Nanobody variants against the ribosomal silencing factor RsfS

Target, RsfS from Bacillota: MEIREVILKAISEKKGYDIKDYDTTSLTPFMDHMIIASTNNTRQNYSICQNIKDRLRENGYKLDFKVEGDADSRWLLIDLKDIVVHLFVREERQVYQMDRLYADVPVETYDL

Starting nanobody, numbered sequentially rather than by an antibody scheme: EVQLVESGGGLVQAGGSLRLSCVASGIPVSLTLMAWYRQPPGNERDWVATILTDRIKYADSVKGRFTVSRDNAKNTLYLQMNSLEPEDTATYYCWDFLNNIWGQGTLVTVSS

In silico complex, binder last:
């Protein structure tokens, strides 16, 4: 299973929602995709973060898994080099309007 | 509201050093891709360096002379500039990728 699909499925399994996958290759050489998802609380944020790690390991990926934030954070960043994941408790996410700021950036929604 | 304020610019002789600061508010500097750019007089903005988590890249023209760091407790990004040359004369800006926000800049003048 492709790494991006593993990540998206891992988020969905732990009930992350409003999942958007931005193709950022035209914006920065630091990453190819930025995935943003919403959660209801910090426990869910952290649970999703751990599930991503577990599912990547189970699918044979040997990655340095760099996380900014901890179990009490309302906003977690997971740096997987080519893919960066942002997990927000819902209220925290409303500050960022990626679609409006980067109107030409390709985006996919992954809800089901 | 996200705001970036650069400081630390000034007049310095060639071979000298300066440290620039970028104080952020409204966003933790550890949770976004941050960059330094510079605009020489009468020219376009040039990329200087980028940081995301523990990954840092530098433009070839500054490698070995400039160092990016950050202090998460002060929510501040730094640019340490050593071995300055007249070609380094520019207004230096910090940039937040996630919100596409620039600071107002700080002027560095390197005299021969």
């Amino acid at each position: 299973m492709e790494i991006r699909e593993v990540i998206l499925k891992a988020i969905s399994e732990k009930k992350g929602y409003d999942i958007k996958d931005y193709d950022t290759t035209s914006l920065t050489p630091f990453m190819d995709h930025m995935i943003i998802a919403s959660t209801n609380n910090t426990r869910q944020n952290y649970s999703i973060c751990q599930n991503i790690k577990d599912r990547l390991r189970e699918n044979g990926y040997k990655l340095d898994f760099k996380v900014e934030g901890d179990a009490d954070s309302r906003w977690l960043l997971i740096d997987l080099k080519d893919i960066v994941v942002h997990l927000f408790v819902r209220e925290e996410r409303q500050v960022y309007q990626m679609d409006r700021l980067y109107a030409d950036v390709p985006v996919e929604t992954y809800d089901l | 509201e996200v705001q970036l304020v650069e400081s630390g610019g000034g007049l310095v002789q060639a071979g000298g050093s300066l440290r620039l600061s970028c104080v952020a508010s409204g966003i933790p500097v550890s949770l976004t891709l941050m960059a330094w750019y510079r605009q020489p007089p009468g020219n376009e903005r040039d990329w200087v360096a980028t940081i995301l988590t523990d990954r840092i890249k530098y433009a070839d023209s500054v490698k070995g002379r400039f160092t990016v760091s950050r202090d998460n407790a002060k929510n501040t990004l730094y640019l340490q500039m050593n071995s300055l040359e007249p070609e380094d004369t520019a207004t230096y800006y910090c940039w937040d990728f996630l919100n596409n926000i620039w600071g107002q800049g700080t002027l560095v003048t390197v005299s021969s």

All structures and binding outcomes here are computed predictions, not measurements.

The first variant carries L31I, T50I, T53R and N100S. Binder L31 rests against target E68 and W75, T50 against F30, and N100 against Y102, while T53 touches K66 and E68 and hydrogen-bonds to D79. With these mutations, the binder is predicted to hold the target about as firmly, so the starting design stays. R53 trades the D79 bond for a salt bridge to E68, I31 adds target L77, I50 adds P29, and S100 shifts to L101. Gains and losses may cancel.

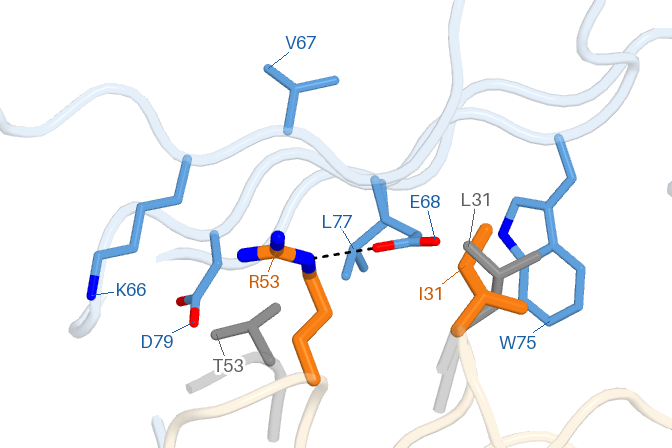
T53R and L31I near target E68, W75, L77 and D79, with old side chains gray, new ones orange and target residues blue. Dashes in these pictures mark polar contacts in a single prediction; the text goes by what most predictions agree on, which may be fewer bonds.

N99A shortens a CDR3 residue that lies against target Y96. The mutation leaves predicted affinity about the same and is not kept. A99 only grazes target L101, suggesting that the asparagine's amide contributes little.

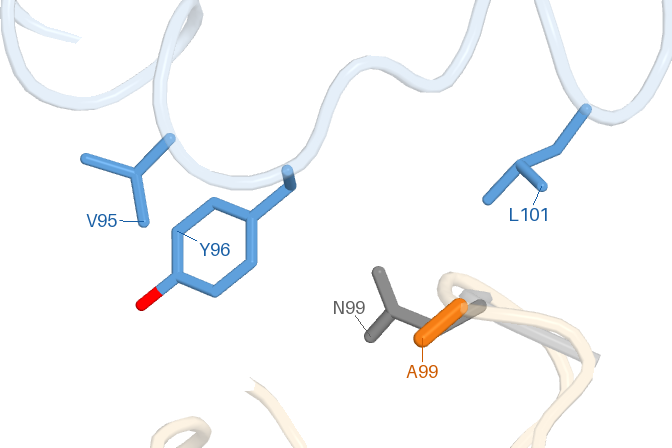
N99A near target V95, Y96 and L101.

Next come P28Y, D54W, R55W and W95Y. Binder P28 touches target W75, W95 brushes Y102, and D54 pairs with K66. R55 forms a salt bridge with target D79, lies along F30 and K81, and hydrogen-bonds to their backbones. The consequence for predicted binding is a large loss, with no reliable complex. Replacing both charged CDR2 residues with bulky rings is a plausible cause, though no mutation is isolated.

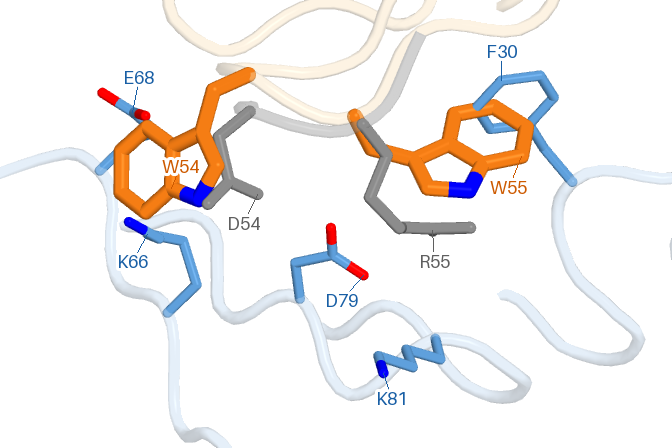
R55W and D54W near target F30, K66, D79 and K81, with the variant laid onto the earlier design's pose.

Another variant combines L33F, D54E, R55S and W95R. Binder L33 sits against target T28 and F30, D54 and R55 pair with K66 and D79, and W95 grazes Y102. The modelled binder holds the target far less firmly and has no dependable placement. Glutamate preserves the charge at 54, but serine cannot replace the arginine's salt bridge, which may account for part of the loss.

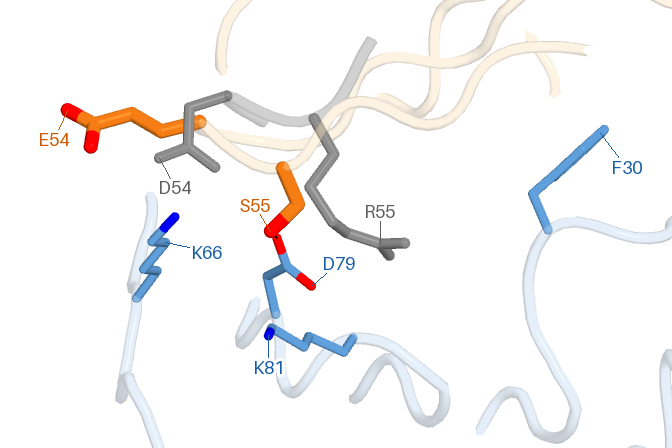
R55S and D54E near target F30, K66, D79 and K81.

L52N, R55K, F97Y and L98F follow. Binder L52 and R55 both contact target F30 and D79, F97 nestles among T24, L27, T28, M31 and M34, and L98 meets M34, W75 and Y96. These mutations severely compromise predicted affinity, leaving the binding mode uncertain. Most look conservative, but lysine has fewer hydrogen-bond donors than arginine, and the larger side chains at 97 and 98 may not fit.

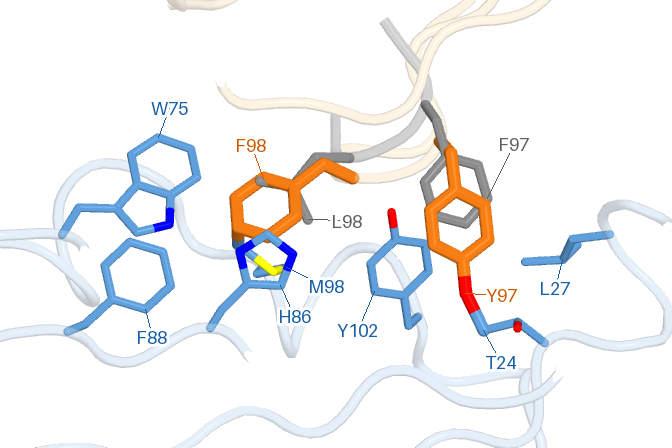
F97Y and L98F near target T24, L27, W75 and Y102.

N99L puts a hydrophobic side chain where the asparagine touches target Y96. The result is a gain in predicted binding, and this becomes the best design so far. L99 contacts both Y96 and L101 of the target, and the backbones of binder G26 and L98 gain hydrogen bonds to Y96 and Y102, although some nearby packing is lost. Leucine probably covers this nonpolar surface better than asparagine or alanine.

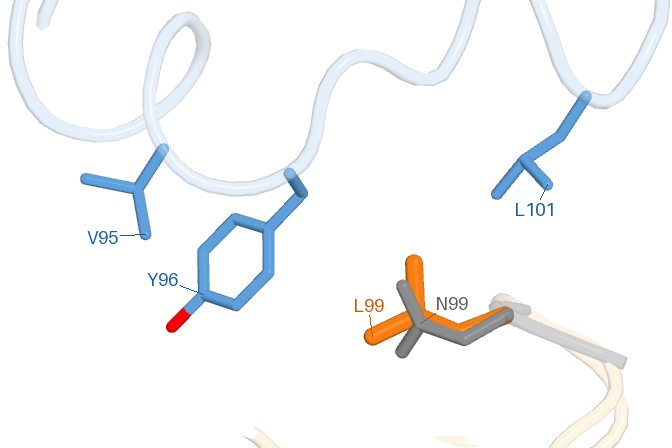
N99L near target V95, Y96 and L101.

On that background come I27V, P28N, T32H and T50W. Binder I27 and P28 lean on target W75, T32 grazes L77, and T50 touches F30. With these mutations, the binder is predicted to hold the target more firmly, and all four are carried forward. H32 lies against target W75 and Y96 and hydrogen-bonds to Y96, while W50 spreads over T28, P29 and F30. V27 and N28 make little contact, and T53 loses its bond to D79. The two new rings seem the likeliest contributors, but this variant cannot separate them.

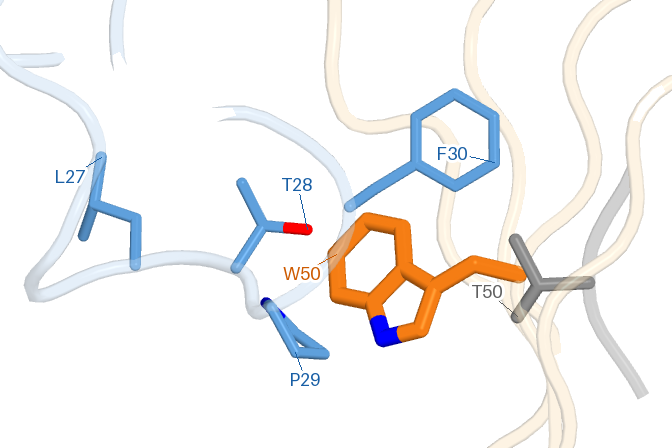
T50W near target T28, P29 and F30.

The next variant has L31I, F97S, L98R and L99H. Binder L31 contacts target E68, W75 and L77, F97 fills the patch around L27 and M31, L98 touches W75 and Y96, and L99 touches Y96. The mutations sharply reduce predicted affinity, and no credible complex emerges. Making three hydrophobic CDR3 residues polar or charged probably suits this greasy surface poorly.

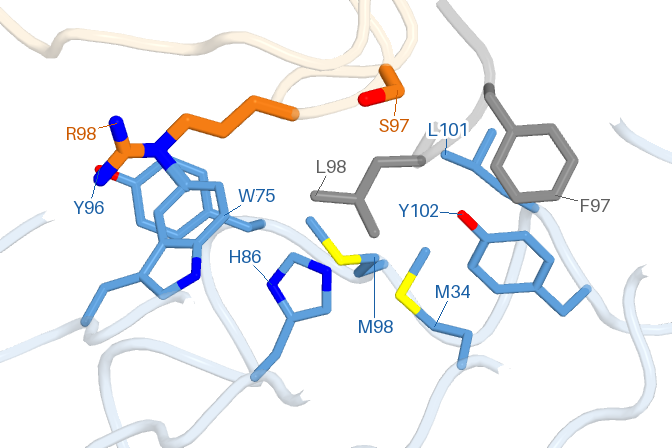
F97S and L98R near target M34, W75, Y96 and Y102.

V27I, H32T, W50T and L99N restore four starting residues. Binder V27 grazes target Y96, H32 contacts W75 and Y96, W50 covers T28 to F30, and L99 touches Y96. The effect on predicted binding is a large loss. I27 regains target W75 and T53 regains D79, but T32 and N99 hardly reach the target and T50 keeps only F30. The restored contacts apparently cannot make up for the lost packing.

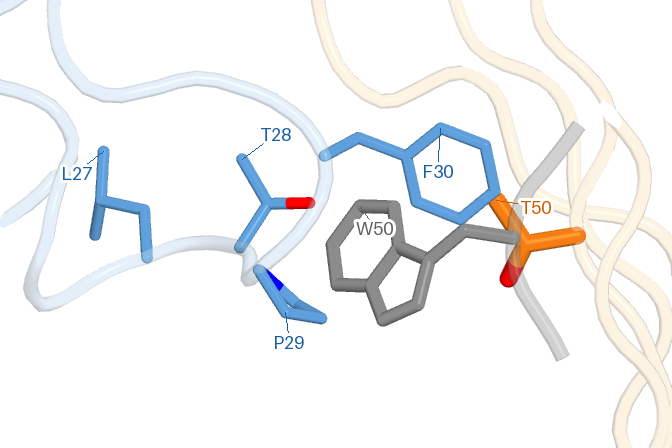
W50T near target T28, P29 and F30.

N100S is tried alone on the best design so far, where N100 touches target Y102 and hydrogen-bonds to the L101 backbone. The binder is expected to hold the target about as firmly, and N100 stays. Serine only brushes those residues, so the hydrogen bond appears dispensable.

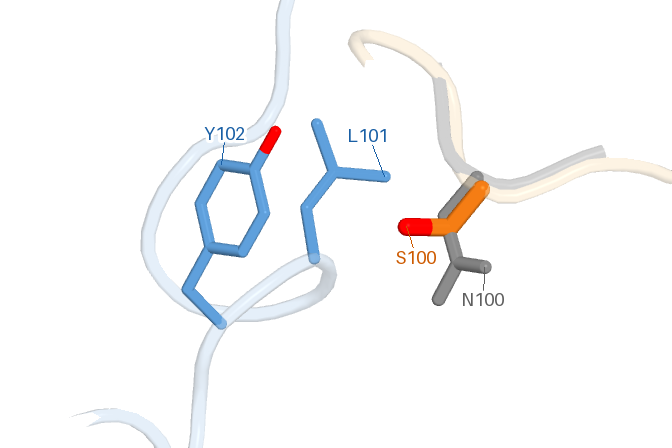
N100S near target L101 and Y102.

H32Y, L52K, R55Y and L99Y come together. Binder H32 and L99 contact target Y96, L52 sits among F30, L77, D79 and V84, and R55 pairs with D79. The mutations greatly weaken predicted affinity, and the model finds no convincing arrangement. A charge in the largely nonpolar site at 52 and removal of the R55 salt bridge are both possible causes.

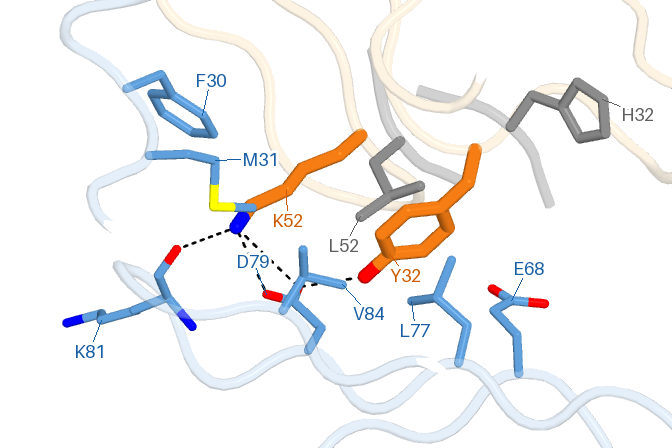
L52K and H32Y near target F30, L77, D79 and V84.

H32T alone replaces the ring that lies against target W75 and hydrogen-bonds to Y96. The consequence for the computed complex is a large loss. T32 merely skims target L77, and binder V27 moves against W75. This isolates H32 as important, probably because threonine is too short to span the two aromatic residues.

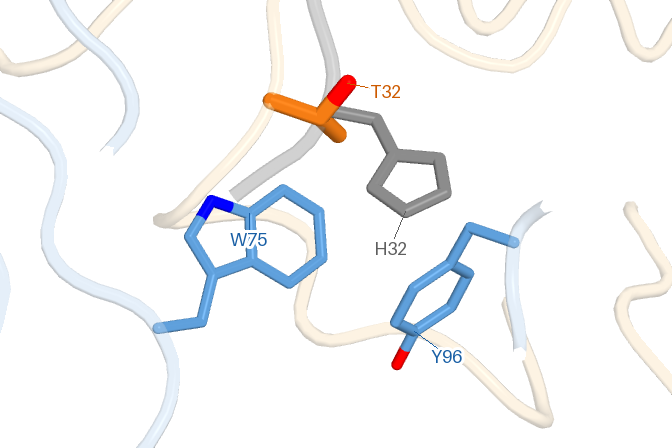
H32T near target W75 and Y96.

R55M changes the arginine that touches target F30, pairs with D79 and hydrogen-bonds to the K81 backbone. With R55M, the binder is predicted to hold the target far less firmly, with no trustworthy pose. Methionine is long and flexible but uncharged, which suggests that the arginine's polar tip is what matters.

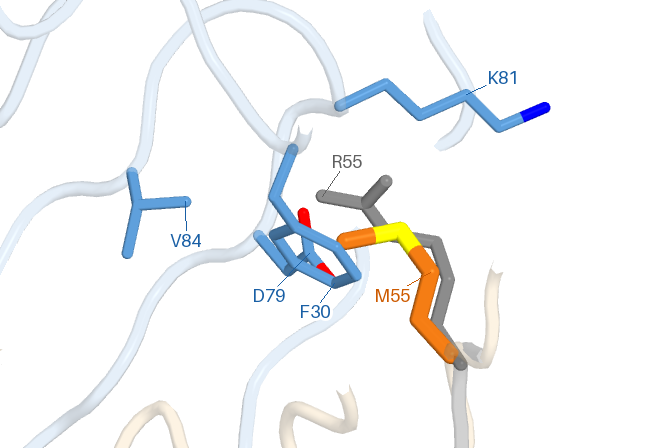
R55M near target F30, D79 and K81, with the variant laid onto the earlier design's pose.

Another variant joins L52E, D54K, R55M and L99Q. Binder L52 and R55 contact target F30 and D79, D54 pairs with K66, and L99 touches Y96. These mutations badly compromise predicted affinity, and the complex is poorly defined. R55M is enough for that by itself, so little can be said about the others, although E52 and K54 would place like charges near target D79 and K66.

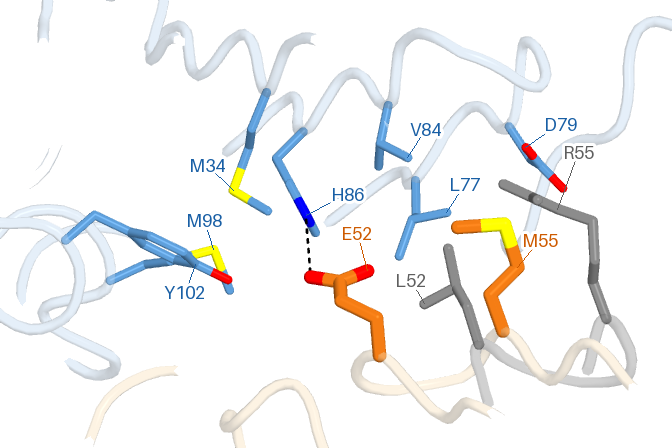
L52E and R55M with target L77, D79, V84 and H86.

R55I puts a branched side chain in place of the arginine beside target F30, D79 and K81. The outcome is a large loss of predicted binding, again without a settled pose. Like methionine, isoleucine offers neither a salt bridge nor side-chain hydrogen bonds, and hydrophobic contact seems unable to substitute.

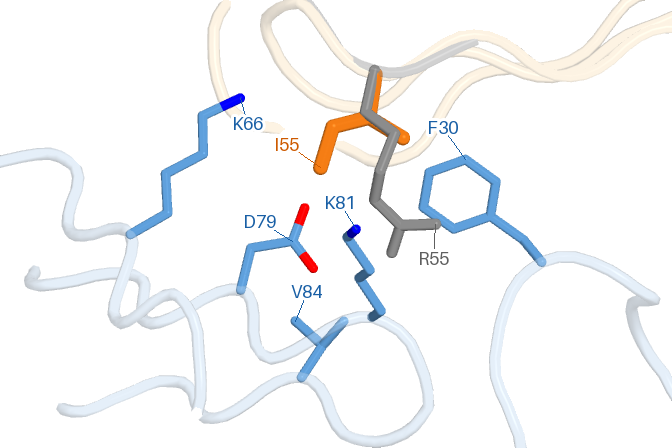
R55I near target F30, D79 and K81, with the variant laid onto the earlier design's pose.

T53V swaps a hydroxyl for a methyl group at a residue that now touches only target E68. With T53V, the modelled binder holds the target more firmly, making this the best design so far. V53 still touches E68, binder R55 regains its hydrogen bond to the F30 backbone, and F97 trades target M34 for M98. The hydroxyl had already lost its D79 partner and may have been unneeded, but the contacts do not clearly explain the gain.

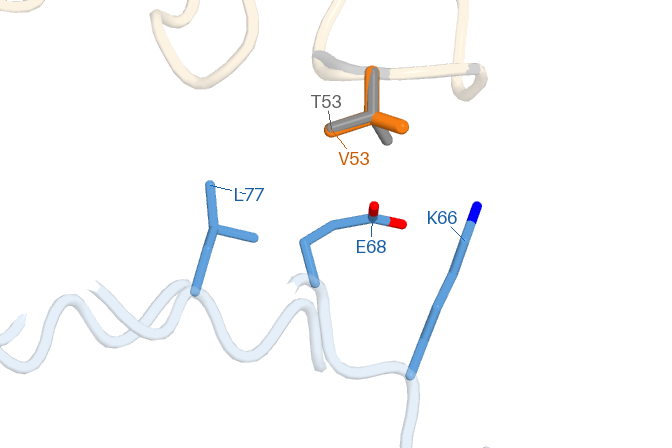
T53V near target K66, E68 and L77.

From there, V27I, H32T, W50T and V53T are tried. Binder V27 grazes target Y96, H32 contacts W75 and Y96, W50 covers T28 to F30, and V53 touches E68. The mutations cut predicted affinity sharply. I27 returns to target W75 and T53 bonds to D79, but T32 loses both aromatic partners and T50 keeps only F30. Binder D54 and R55 also sit near like charges, D79 and K81. Given its effect alone, H32T could explain much of the drop.

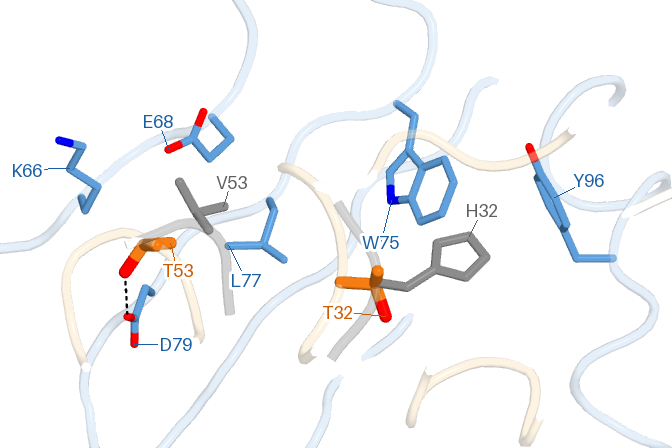
V53T and H32T near target E68, W75, D79 and Y96.

V27P, V53N, R55L and F97L form another variant. Binder V27 brushes target Y96, V53 touches E68, R55 pairs with D79, and F97 sits among T24, L27, T28, M31, M98 and Y102. The consequence for predicted binding is a large loss, with no reliable structure. R55L resembles the earlier nonpolar replacements, so the cost of the smaller residue at 97 is unknown.

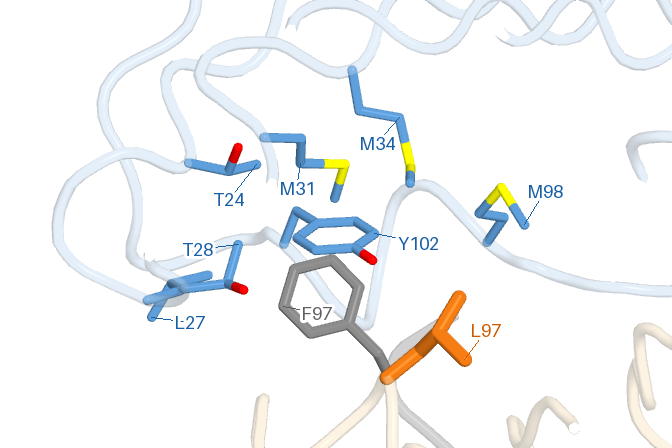
F97L near target L27, M31, M98 and Y102.

L52I, R55Y, K57F and F97V are tried together. Binder L52 and R55 contact target F30 and D79, K57 lies against P29 and F30, and F97 occupies the patch around L27 and M31. The binder is predicted to hold the target far less firmly, and its position is uncertain. Losing the arginine may be sufficient, and valine would probably underfill the site at 97.

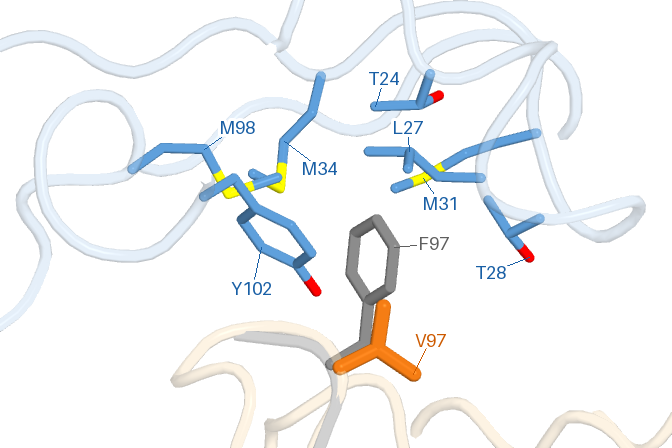
F97V near target L27, M31, M98 and Y102, with the variant laid onto the earlier design's pose.

The best design overall carries I27V, P28N, T32H, T50W, T53V and N99L. It is predicted to bind far better than the starting nanobody, with a confidently modelled interface.

Final sequence: EVQLVESGGGLVQAGGSLRLSCVASGVNVSLHLMAWYRQPPGNERDWVAWILVDRIKYADSVKGRFTVSRDNAKNTLYLQMNSLEPEDTATYYCWDFLLNIWGQGTLVTVSS

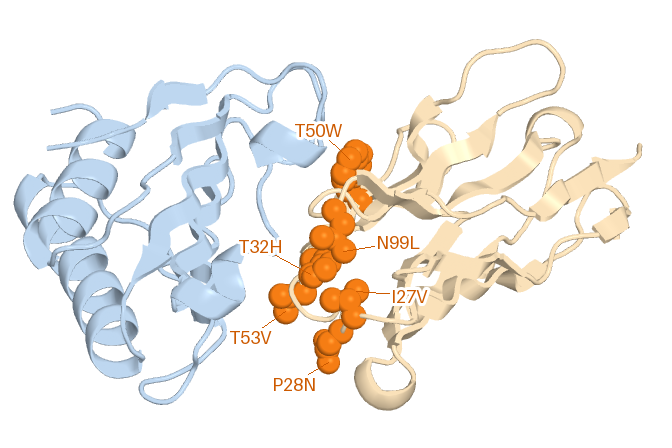
The final complex, with the target pale blue, the binder pale orange and side chains that differ from the start as orange spheres.

For this target, the predictions most clearly favor arginine at binder position 55, reaching target D79 and the F30 and K81 backbones, and histidine at 32, against target W75 and Y96. They also favor leucine at 99 beside target Y96 and valine at 53 beside E68, while position 100 tolerates serine. Other features of the best model were never changed alone and are less certain: W50 over target T28 to F30, L52 in the nonpolar site by F30 and L77, D54 paired with K66, and F97 and L98 on the hydrophobic surface around L27, M31 and W75. The predictions argue against replacing R55 with a nonpolar residue or shrinking H32 to threonine and, more tentatively, against charge at 52 or polar side chains across 97 to 99.